User: How does an antibody grip a surface where greasy side chains lie among charged ones? The target is a DJ-1/PfpI domain-containing protein from Agaricomycetes.

Target: MSTRKNVLFVFTSVDKNLLGNPSGWYLPEGAHPYYVLSPKHNITFASPKGPNPPVDSVSIDQFKDDDECVKFLGDSVAQKFLAEAKKLSDVNAKDYDAVLYVGGCITPRFPVHKRLEAEQASLNGFF

Starting Fv, numbered sequentially along each chain: VH: QVQLQQPGAELVKPGTSMKLSCKASGYDFTISAMHWVKQRPGQGLEWIGMIQPLFGFVKYNENFKSKATLTVDKSSSTAYMQFSSLTSEDSAVYYCVRLDLFRPSDPNPDDYWGQGTTLTVSS VL: DIVLTQSPASLAVSLGQRATISCRASESLTDGTDTQMHWYQQKPGQPPKLLIFRGSILDSGIPVRFSGSGSRTDFTLTINPVEADDVATYYCHQGYVFPPTFGSGTKLEIK

Here is the predicted structure of the unmutated complex.
């Protein structure tokens, strides 16, 4: 029997990389774990500055053929969560069982959707 | 309360361009994707593409990339589909759809359809 | 593209009897326990109306005489008992991969 957990996604508020180029949170790093975790858990979005954390526009173009990324961009509930993201200073860590950090563009990495382990790593020792 | 208003019918000549409209109300237009679907008489439904108004992001069905252009006017909460050069094969009913089918955690998807525009392309 | 094959193309059923409509996908629509297959009802002159989403969940306000079952590639819509108001065309729809696709439709008529 699976138990629903409260999972916090923390998005970067940084809109430029270390080279000064436009940046933001990397699209697959938010989208892929969202669809892995949201069927099983309660998801809340936050960022240091709160609402509308900036997505990396380059990653939108890079992943225009990734179905989960495209779905995420059109997902009205996910987009509302981003638009209404909690300011991190208003978040009480005691309310959450796990935290997932959605990184910036300076470290674009391995696509998360291929990582069934991403769900387990988020939960297994994250708090 | 959510409404998607489309013109009921349009009659046009082959070779012209045409812009179909879909005026949305009752929700935050800027954050919800708008989809377009084609239905020919006696045929199934074909997904044309989607537009996310906040970013202007558009994803097309490959079969429609050269035929249709999706745009929005955020100030009037209106989505548009423009045809580049109409043929008789474009005669169909066209729906705009606020389609939210990919929310695994949402127990009640928000799936709203316009009434459709019947487009007739006739010489 | 994922092809959805519906059978039968048309179906005539007596009032009060059971109607069964099949949808077969060319690729699995199920990832673990998550299924991205949906059923729509369309009456003449109206847009499609969502009945069942994610294979088996009734949309709000849909009568319990509609039910959906199946997983992976084989799905079934059941209407039991059939009422006169159920005369329509029924479509399956997948939102698992782009492009989203629809089945060819099953027209239900009353005998």
């Amino acid at each position: 029997m699976s138990t629903r957990k409260n999972v916090l996604f923390v998005f970067t508020s940084v809109d430029k990389n270390l080279l000064g180029n436009p940046s933001g949170w990397y699209l697959p790093e938010g989208a892929h774990p969202y669809y892995v975790l949201s069927p099983k858990h309660n998801i809340t979005f936050a960022s240091p500055k709160g609402p509308n954390p900036p997505v990396d526009s380059v990653s939108i173009d890079q992943f225009k053929d990734d179905d989960e990324c495209v779905k995420f961009l059109g997902d009205s509930v996910a987009q509302k969560f981003l638009a209404e993201a909690k300011k991190l200073s208003d978040v009480n860590a005691k309310d959450y069982d796990a935290v997932l950090y959605v990184g910036g563009c300076i470290t674009p990495r391995f696509p998360v959707h291929k990582r069934l382990e991403a769900e387990q790593a988020s939960l297994n020792g994250f708090f | 309360q959510v409404q998607l208003q489309q013109p009921g019918a349009e009659l046009v000549k082959p070779g012209t361009s045409m812009k179909l409209s879909c005026k949305a109300s009752g929700y935050d237009f800027t954050i919800s994707a708008m989809h377009w679907v084609k239905q020919r008489p006696g045929q199934g439904l074909e997904w044309i593409g989607m537009i996310q108004p906040l970013f202007g992001f558009v994803k097309y069905n490959e079969n429609f990339k050269s035929k249709a252009t999706l745009t929005v006017d955020k100030s009037s909460s209106t989505a548009y589909m423009q045809f580049s050069s109409l043929t008789s094969e474009d005669s169909a009913v066209y729906y705009c759809v606020r389609l939210d089918l990919f929310r695994p955690s949402d127990p009640n998807p928000d799936d709203y359809w316009g009434q459709g525009t019947t487009l007739t392309v006739s010489s | 593209d994922i092809v959805l094959t519906q059978s039968p193309a048309s179906l005539a059923v007596s009032l009060g009897q059971r109607a069964t409509i099949s949808c077969r996908a060319s690729e699995s629509l199920t990832d673990g326990t998550d299924t991205q297959m949906h059923w729509y009802q369309q009456k003449p002159g109206q847009p499609p109306k969502l009945l069942i989403f994610r294979g088996s969940i009734l949309d709000s306000g849909i009568p319990v005489r509609f039910s959906g079952s199946g997983s992976r590639t084989d799905f079934t819509l059941t209407i039991n008992p059939v009422e006169a108001d159920d005369v329509a065309t029924y479509y399956c729809h997948q939102g698992y991969v782009f492009p989203p696709t629809f089945g060819s439709g099953t027209k239900l008529e009353i005998k």

Expert: It must cover the greasy patch while accommodating the charges. Here, heavy-chain Phe55 and Phe57 share a patch formed by target Val55, Ile60, Val70 and Leu73, with target Lys64, Asp65, Lys71 and Asp75 nearby. All structures and binding outcomes here are computed, and none has been measured.

User: Which way does heavy-chain Ser32Tyr move binding?

Expert: Predicted binding improves. Serine only grazes target Ser76, whereas the larger tyrosine rests against it, which probably outweighs a lost contact between heavy-chain Ala33 and target Gly74. This variant becomes the parent, the basis for further substitutions.

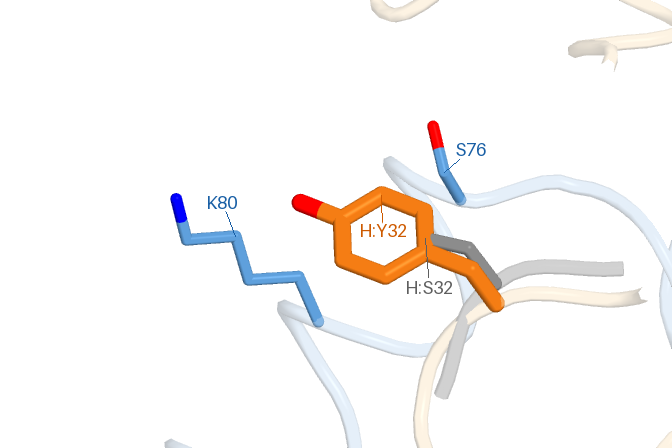
Heavy-chain Ser32Tyr near target Ser76 and Lys80, with the old side chain gray, the new one orange and target residues blue. In every panel, a dashed line is a polar contact in that particular model; a bond that most other predictions lack is treated as absent in the text.

User: Does heavy-chain Lys59Met with Pro104Thr gain or lose affinity?

Expert: It loses much of its predicted affinity, and no reliable pose emerges. The parent's Lys59 forms a salt bridge with target Asp65 and a hydrogen bond to the backbone of target Lys64, neither available to methionine's side chain. Pro104 hardly reaches target Val77 but may stiffen its loop, so either substitution could be responsible.

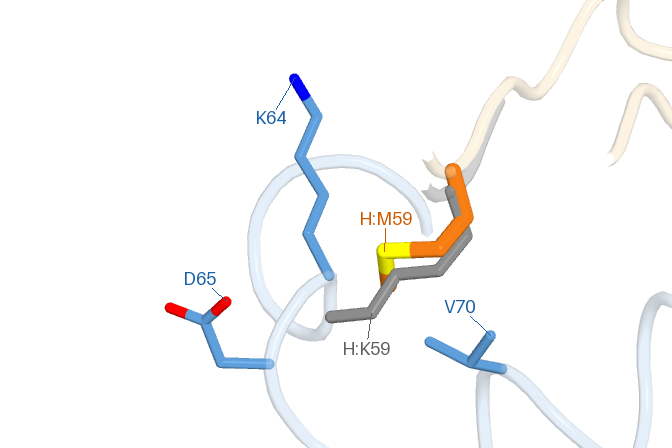
Heavy-chain Lys59Met with target Lys64, Asp65 and Val70.

User: How do heavy-chain Asp100Gly and Leu101Arg affect the bound state?

Expert: The modelled complex is severely destabilised, with no dependable placement. Glycine removes the carboxylate that hydrogen-bonds to target Ser76, while arginine adds bulk and charge where leucine has no steady contact. Their effects cannot be separated.

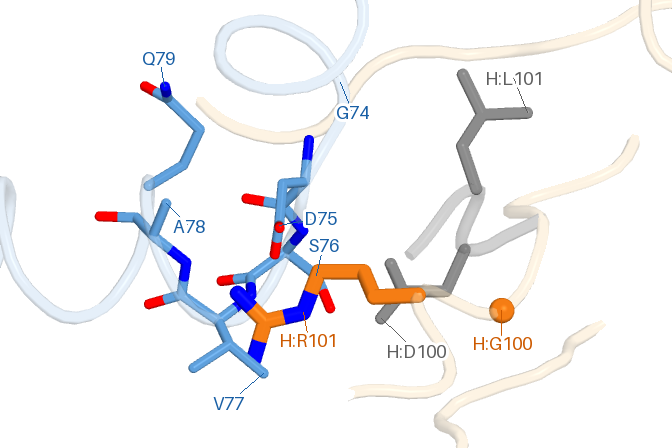
Heavy-chain Asp100Gly and Leu101Arg, laid onto the parent's pose, beside target Gly74 to Gln79.

User: Where does binding go with heavy-chain Asp100Glu plus light-chain Thr35Ser and Phe98Met?

Expert: Upward, in the prediction. Glutamate keeps aspartate's hydrogen bonds to target Ser76 and still lies near the like charge of target Asp75. Light-chain position 35 has no steady contact either way, and methionine retains only target Asp67 of phenylalanine's partners, giving up Val70 and Lys71.

Meanwhile, heavy-chain Ala33 regains target Gly74 and heavy-chain Leu101 meets target Lys71. The interface may settle better, but no single substitution earns the credit. All three pass into the new parent.

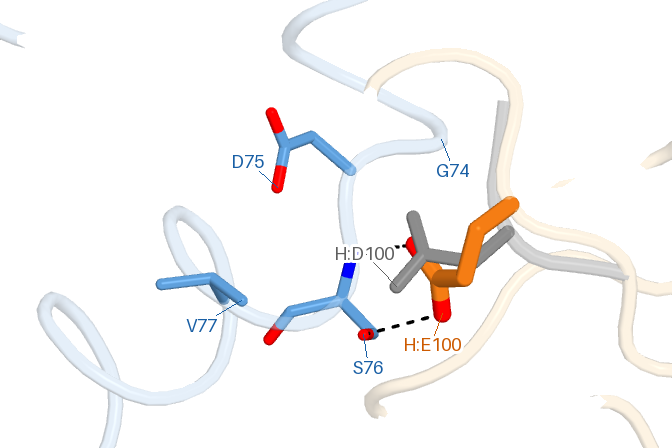
Heavy-chain Asp100Glu beside target Gly74, Asp75, Ser76 and Val77.

User: Is affinity gained or lost with heavy-chain Ala33Ile and Phe57Tyr?

Expert: The predicted loss is large, leaving no trustworthy pose. Ala33 lies against target Gly74, where isoleucine may not fit. Phe57 sits among target Ile60, Lys64, Val70 and Leu73, where a hydroxyl might be buried without a partner. Either could explain it.

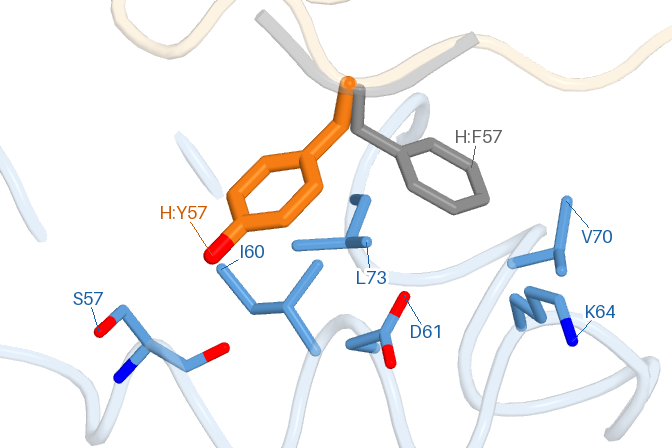
Heavy-chain Phe57Tyr, laid onto the parent's pose, with target Ile60, Lys64, Val70 and Leu73.

User: What does heavy-chain Phe102Leu do to the complex?

Expert: It greatly destabilises the predicted complex. Phenylalanine rests on target Tyr35, while leucine merely brushes target Lys71. Heavy-chain Pro104 takes up Tyr35, but heavy-chain Glu100 loses its bond to the target Ser76 backbone and heavy-chain Pro109 leaves target Val77. The ring therefore seems to help position this whole loop, CDR-H3.

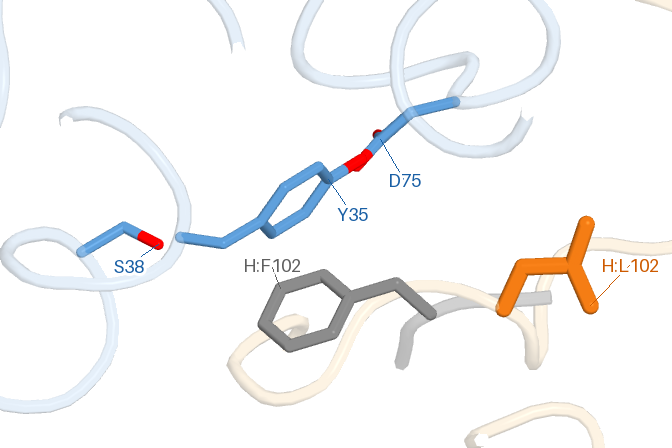
Heavy-chain Phe102Leu with target Tyr35, Ser38 and Asp75.

User: In which direction do heavy-chain Ile31Gln and Phe57Trp take binding?

Expert: Predicted binding deteriorates sharply, and the pose becomes uncertain. Polar glutamine replaces an isoleucine lying against target Gln79, and tryptophan may be too large for phenylalanine's hydrophobic seat. Neither effect is isolated.

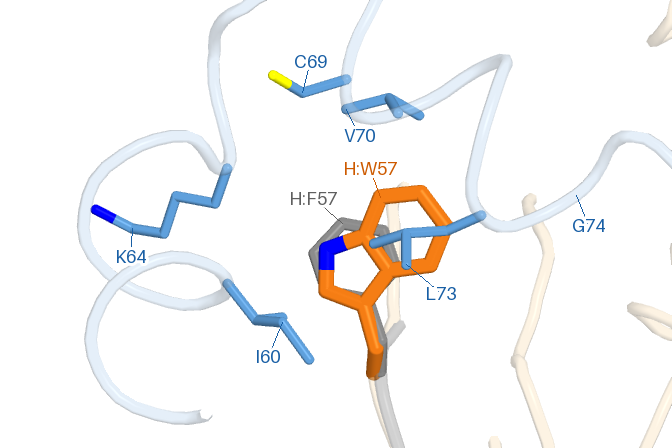
Heavy-chain Phe57Trp, laid onto the parent's pose, among target Ile60, Lys64, Val70 and Leu73.

User: Does heavy-chain Phe57Val alone gain or lose affinity?

Expert: Expected affinity falls steeply, with no credible pose. Valine is hydrophobic but probably too short to span target Ile60, Lys64, Val70 and Leu73 as the ring does.

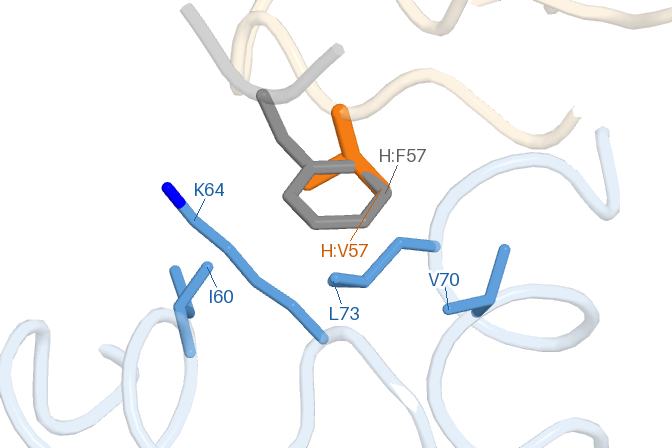
Heavy-chain Phe57Val with target Ile60, Lys64, Val70 and Leu73.

User: How does the bound state respond to heavy-chain Phe57Leu?

Expert: It is strongly destabilised in the model, again without a settled pose. Leucine reaches further than valine, but its branched tip presumably cannot replace the ring's broad, flat face.

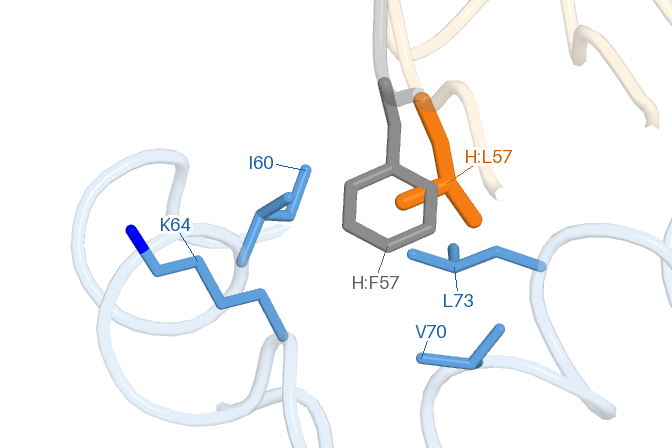
Heavy-chain Phe57Leu with target Ile60, Lys64, Val70 and Leu73.

User: Which way does binding shift with heavy-chain Phe57Ile?

Expert: Far downward, as computed, and no convincing pose remains. With three aliphatic replacements each losing ground alone, the patch appears to need phenylalanine's shape as well as its greasiness. The parent keeps Phe57.

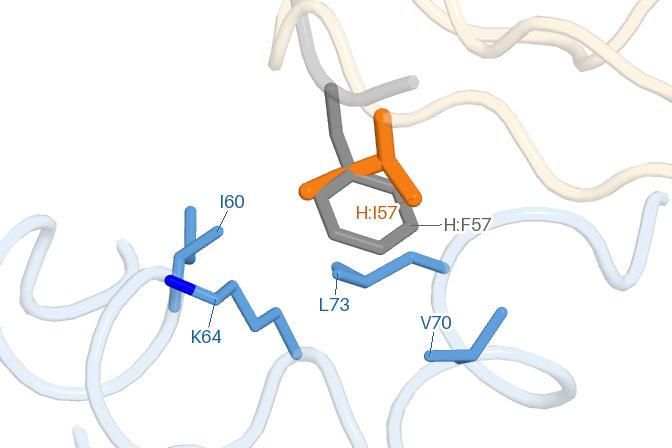
Heavy-chain Phe57Ile with target Ile60, Lys64, Val70 and Leu73.

User: What happens to affinity with light-chain Gly95Phe and Tyr96Phe?

Expert: Predicted affinity drops heavily. Local contacts do not explain it: position 95 still skims target Lys71, and the backbone at 96 still hydrogen-bonds to it.

CDR-H3, however, rearranges. Despite some new contacts, heavy-chain Phe102 leaves target Tyr35, heavy-chain Glu100 loses its bond to the target Ser76 backbone, and heavy-chain Arg103 approaches the like charge of target Lys71. Added bulk at light-chain 95 could be displacing the loop, though the missing hydroxyl at 96 may also matter.

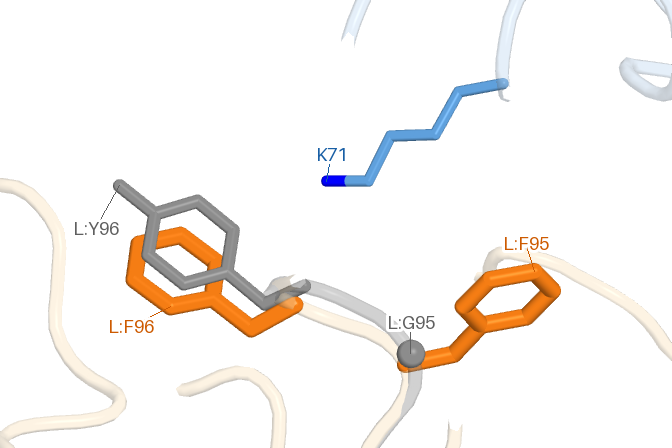
Light-chain Gly95Phe and Tyr96Phe beside target Lys71.

User: How would you characterise the bound state with heavy-chain Phe55Tyr and light-chain Asp31Lys?

Expert: It is greatly stabilised in the prediction. Tyrosine keeps phenylalanine's contacts with target Val55, Ile60 and Leu73 and adds packing and a hydrogen bond with target Gln79. Heavy-chain Ile31 also reaches target Lys80.

A hydroxyl finding a partner at the patch's rim is a plausible cause. Light-chain position 31 has no steady contact before or after, but its charge reversal could contribute from a distance. This variant becomes the parent.

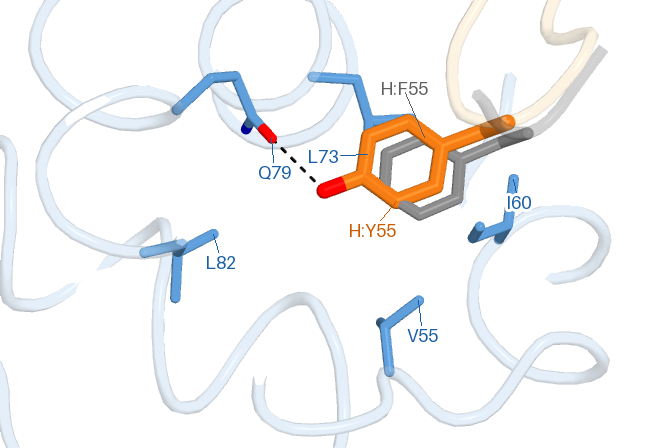
Heavy-chain Phe55Tyr with target Val55, Ile60, Leu73, Gln79 and Leu82.

User: Does binding rise or fall with heavy-chain Phe57Gln and Phe102Tyr?

Expert: Computed binding falls a long way. Glutamine keeps only target Val70 from the ring's contacts. Tyrosine stays on target Tyr35 and adds a hydrogen bond to target Ser38, but amid other shifts heavy-chain Ile31 and Ala33 lose target Lys80 and Gly74. The earlier variants make position 57 the likelier cause, leaving tyrosine's own effect unknown.

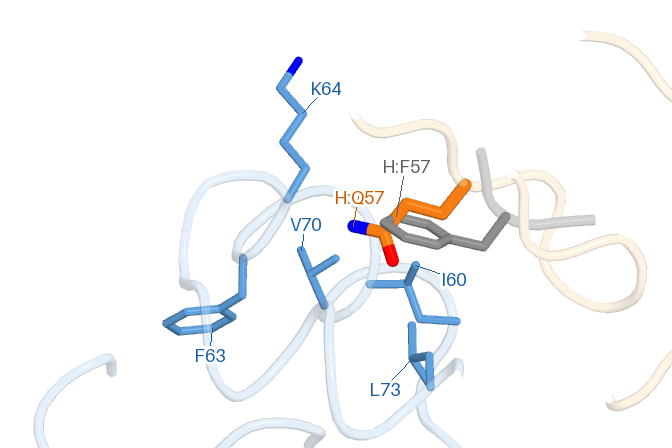
Heavy-chain Phe57Gln with target Ile60, Phe63, Lys64, Val70 and Leu73.

User: Does heavy-chain Phe102Trp with light-chain Gly95Tyr gain or lose affinity?

Expert: It loses predicted affinity. Tryptophan gives up target Tyr35 and finds no steady partner, while tyrosine lacks glycine's backbone hydrogen bond to target Lys71. Heavy-chain Glu100 again loses its bond to the target Ser76 backbone. Either larger side chain might crowd the loops, so the parent stays.

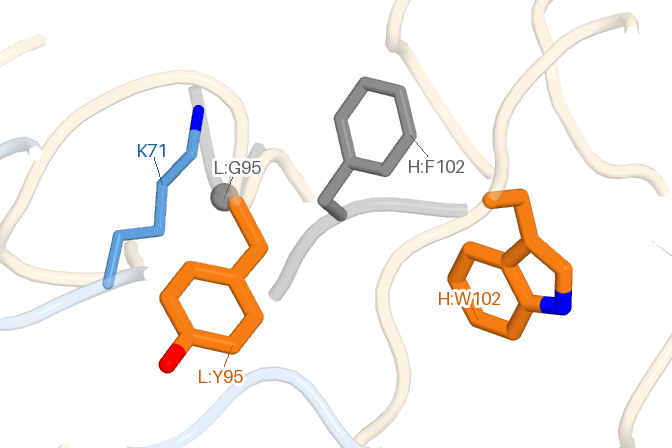
Heavy-chain Phe102Trp and light-chain Gly95Tyr near target Lys71, with the parent laid onto the variant's pose.

User: Which design is best overall?

Expert: The one carrying heavy-chain Ser32Tyr, Phe55Tyr and Asp100Glu with light-chain Asp31Lys, Thr35Ser and Phe98Met. It is predicted to bind far better than the starting Fv, with a confidently modelled interface.

Its sequence: VH: QVQLQQPGAELVKPGTSMKLSCKASGYDFTIYAMHWVKQRPGQGLEWIGMIQPLYGFVKYNENFKSKATLTVDKSSSTAYMQFSSLTSEDSAVYYCVRLELFRPSDPNPDDYWGQGTTLTVSS VL: DIVLTQSPASLAVSLGQRATISCRASESLTKGTDSQMHWYQQKPGQPPKLLIFRGSILDSGIPVRFSGSGSRTDFTLTINPVEADDVATYYCHQGYVMPPTFGSGTKLEIK

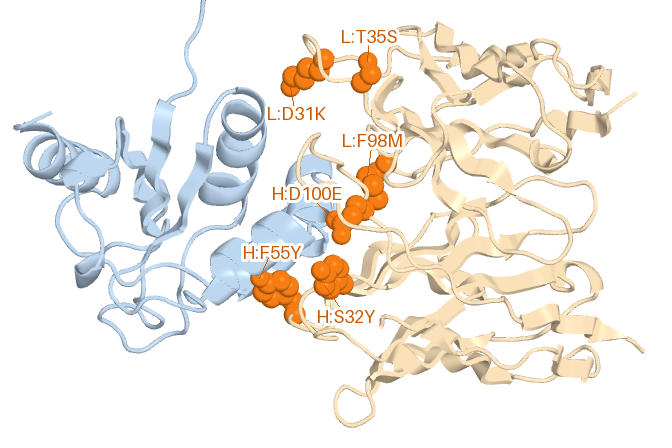
The final complex, with the target pale blue, the binder pale orange and side chains differing from the start as orange spheres.

User: What does this target want from a binder?

Expert: The predictions favor phenylalanine at heavy-chain 57, on the hydrophobic patch, and at heavy-chain 102, against target Tyr35. Around these, they favor heavy-chain tyrosines at 32 and 55, which in the final model hydrogen-bond to target Lys80 and Gln79 respectively. The favored design also has heavy-chain Lys59 pairing with target Asp65, an acid at heavy-chain 100 bonding to target Ser76, and light-chain backbone at 95 and 96 engaging target Lys71.

They argue most clearly against aliphatic replacements at heavy-chain 57 and leucine at heavy-chain 102. Bulk at heavy-chain 33 or light-chain 95 and loss of the charges at heavy-chain 59 or 100 also look risky, though that evidence comes only from combined substitutions.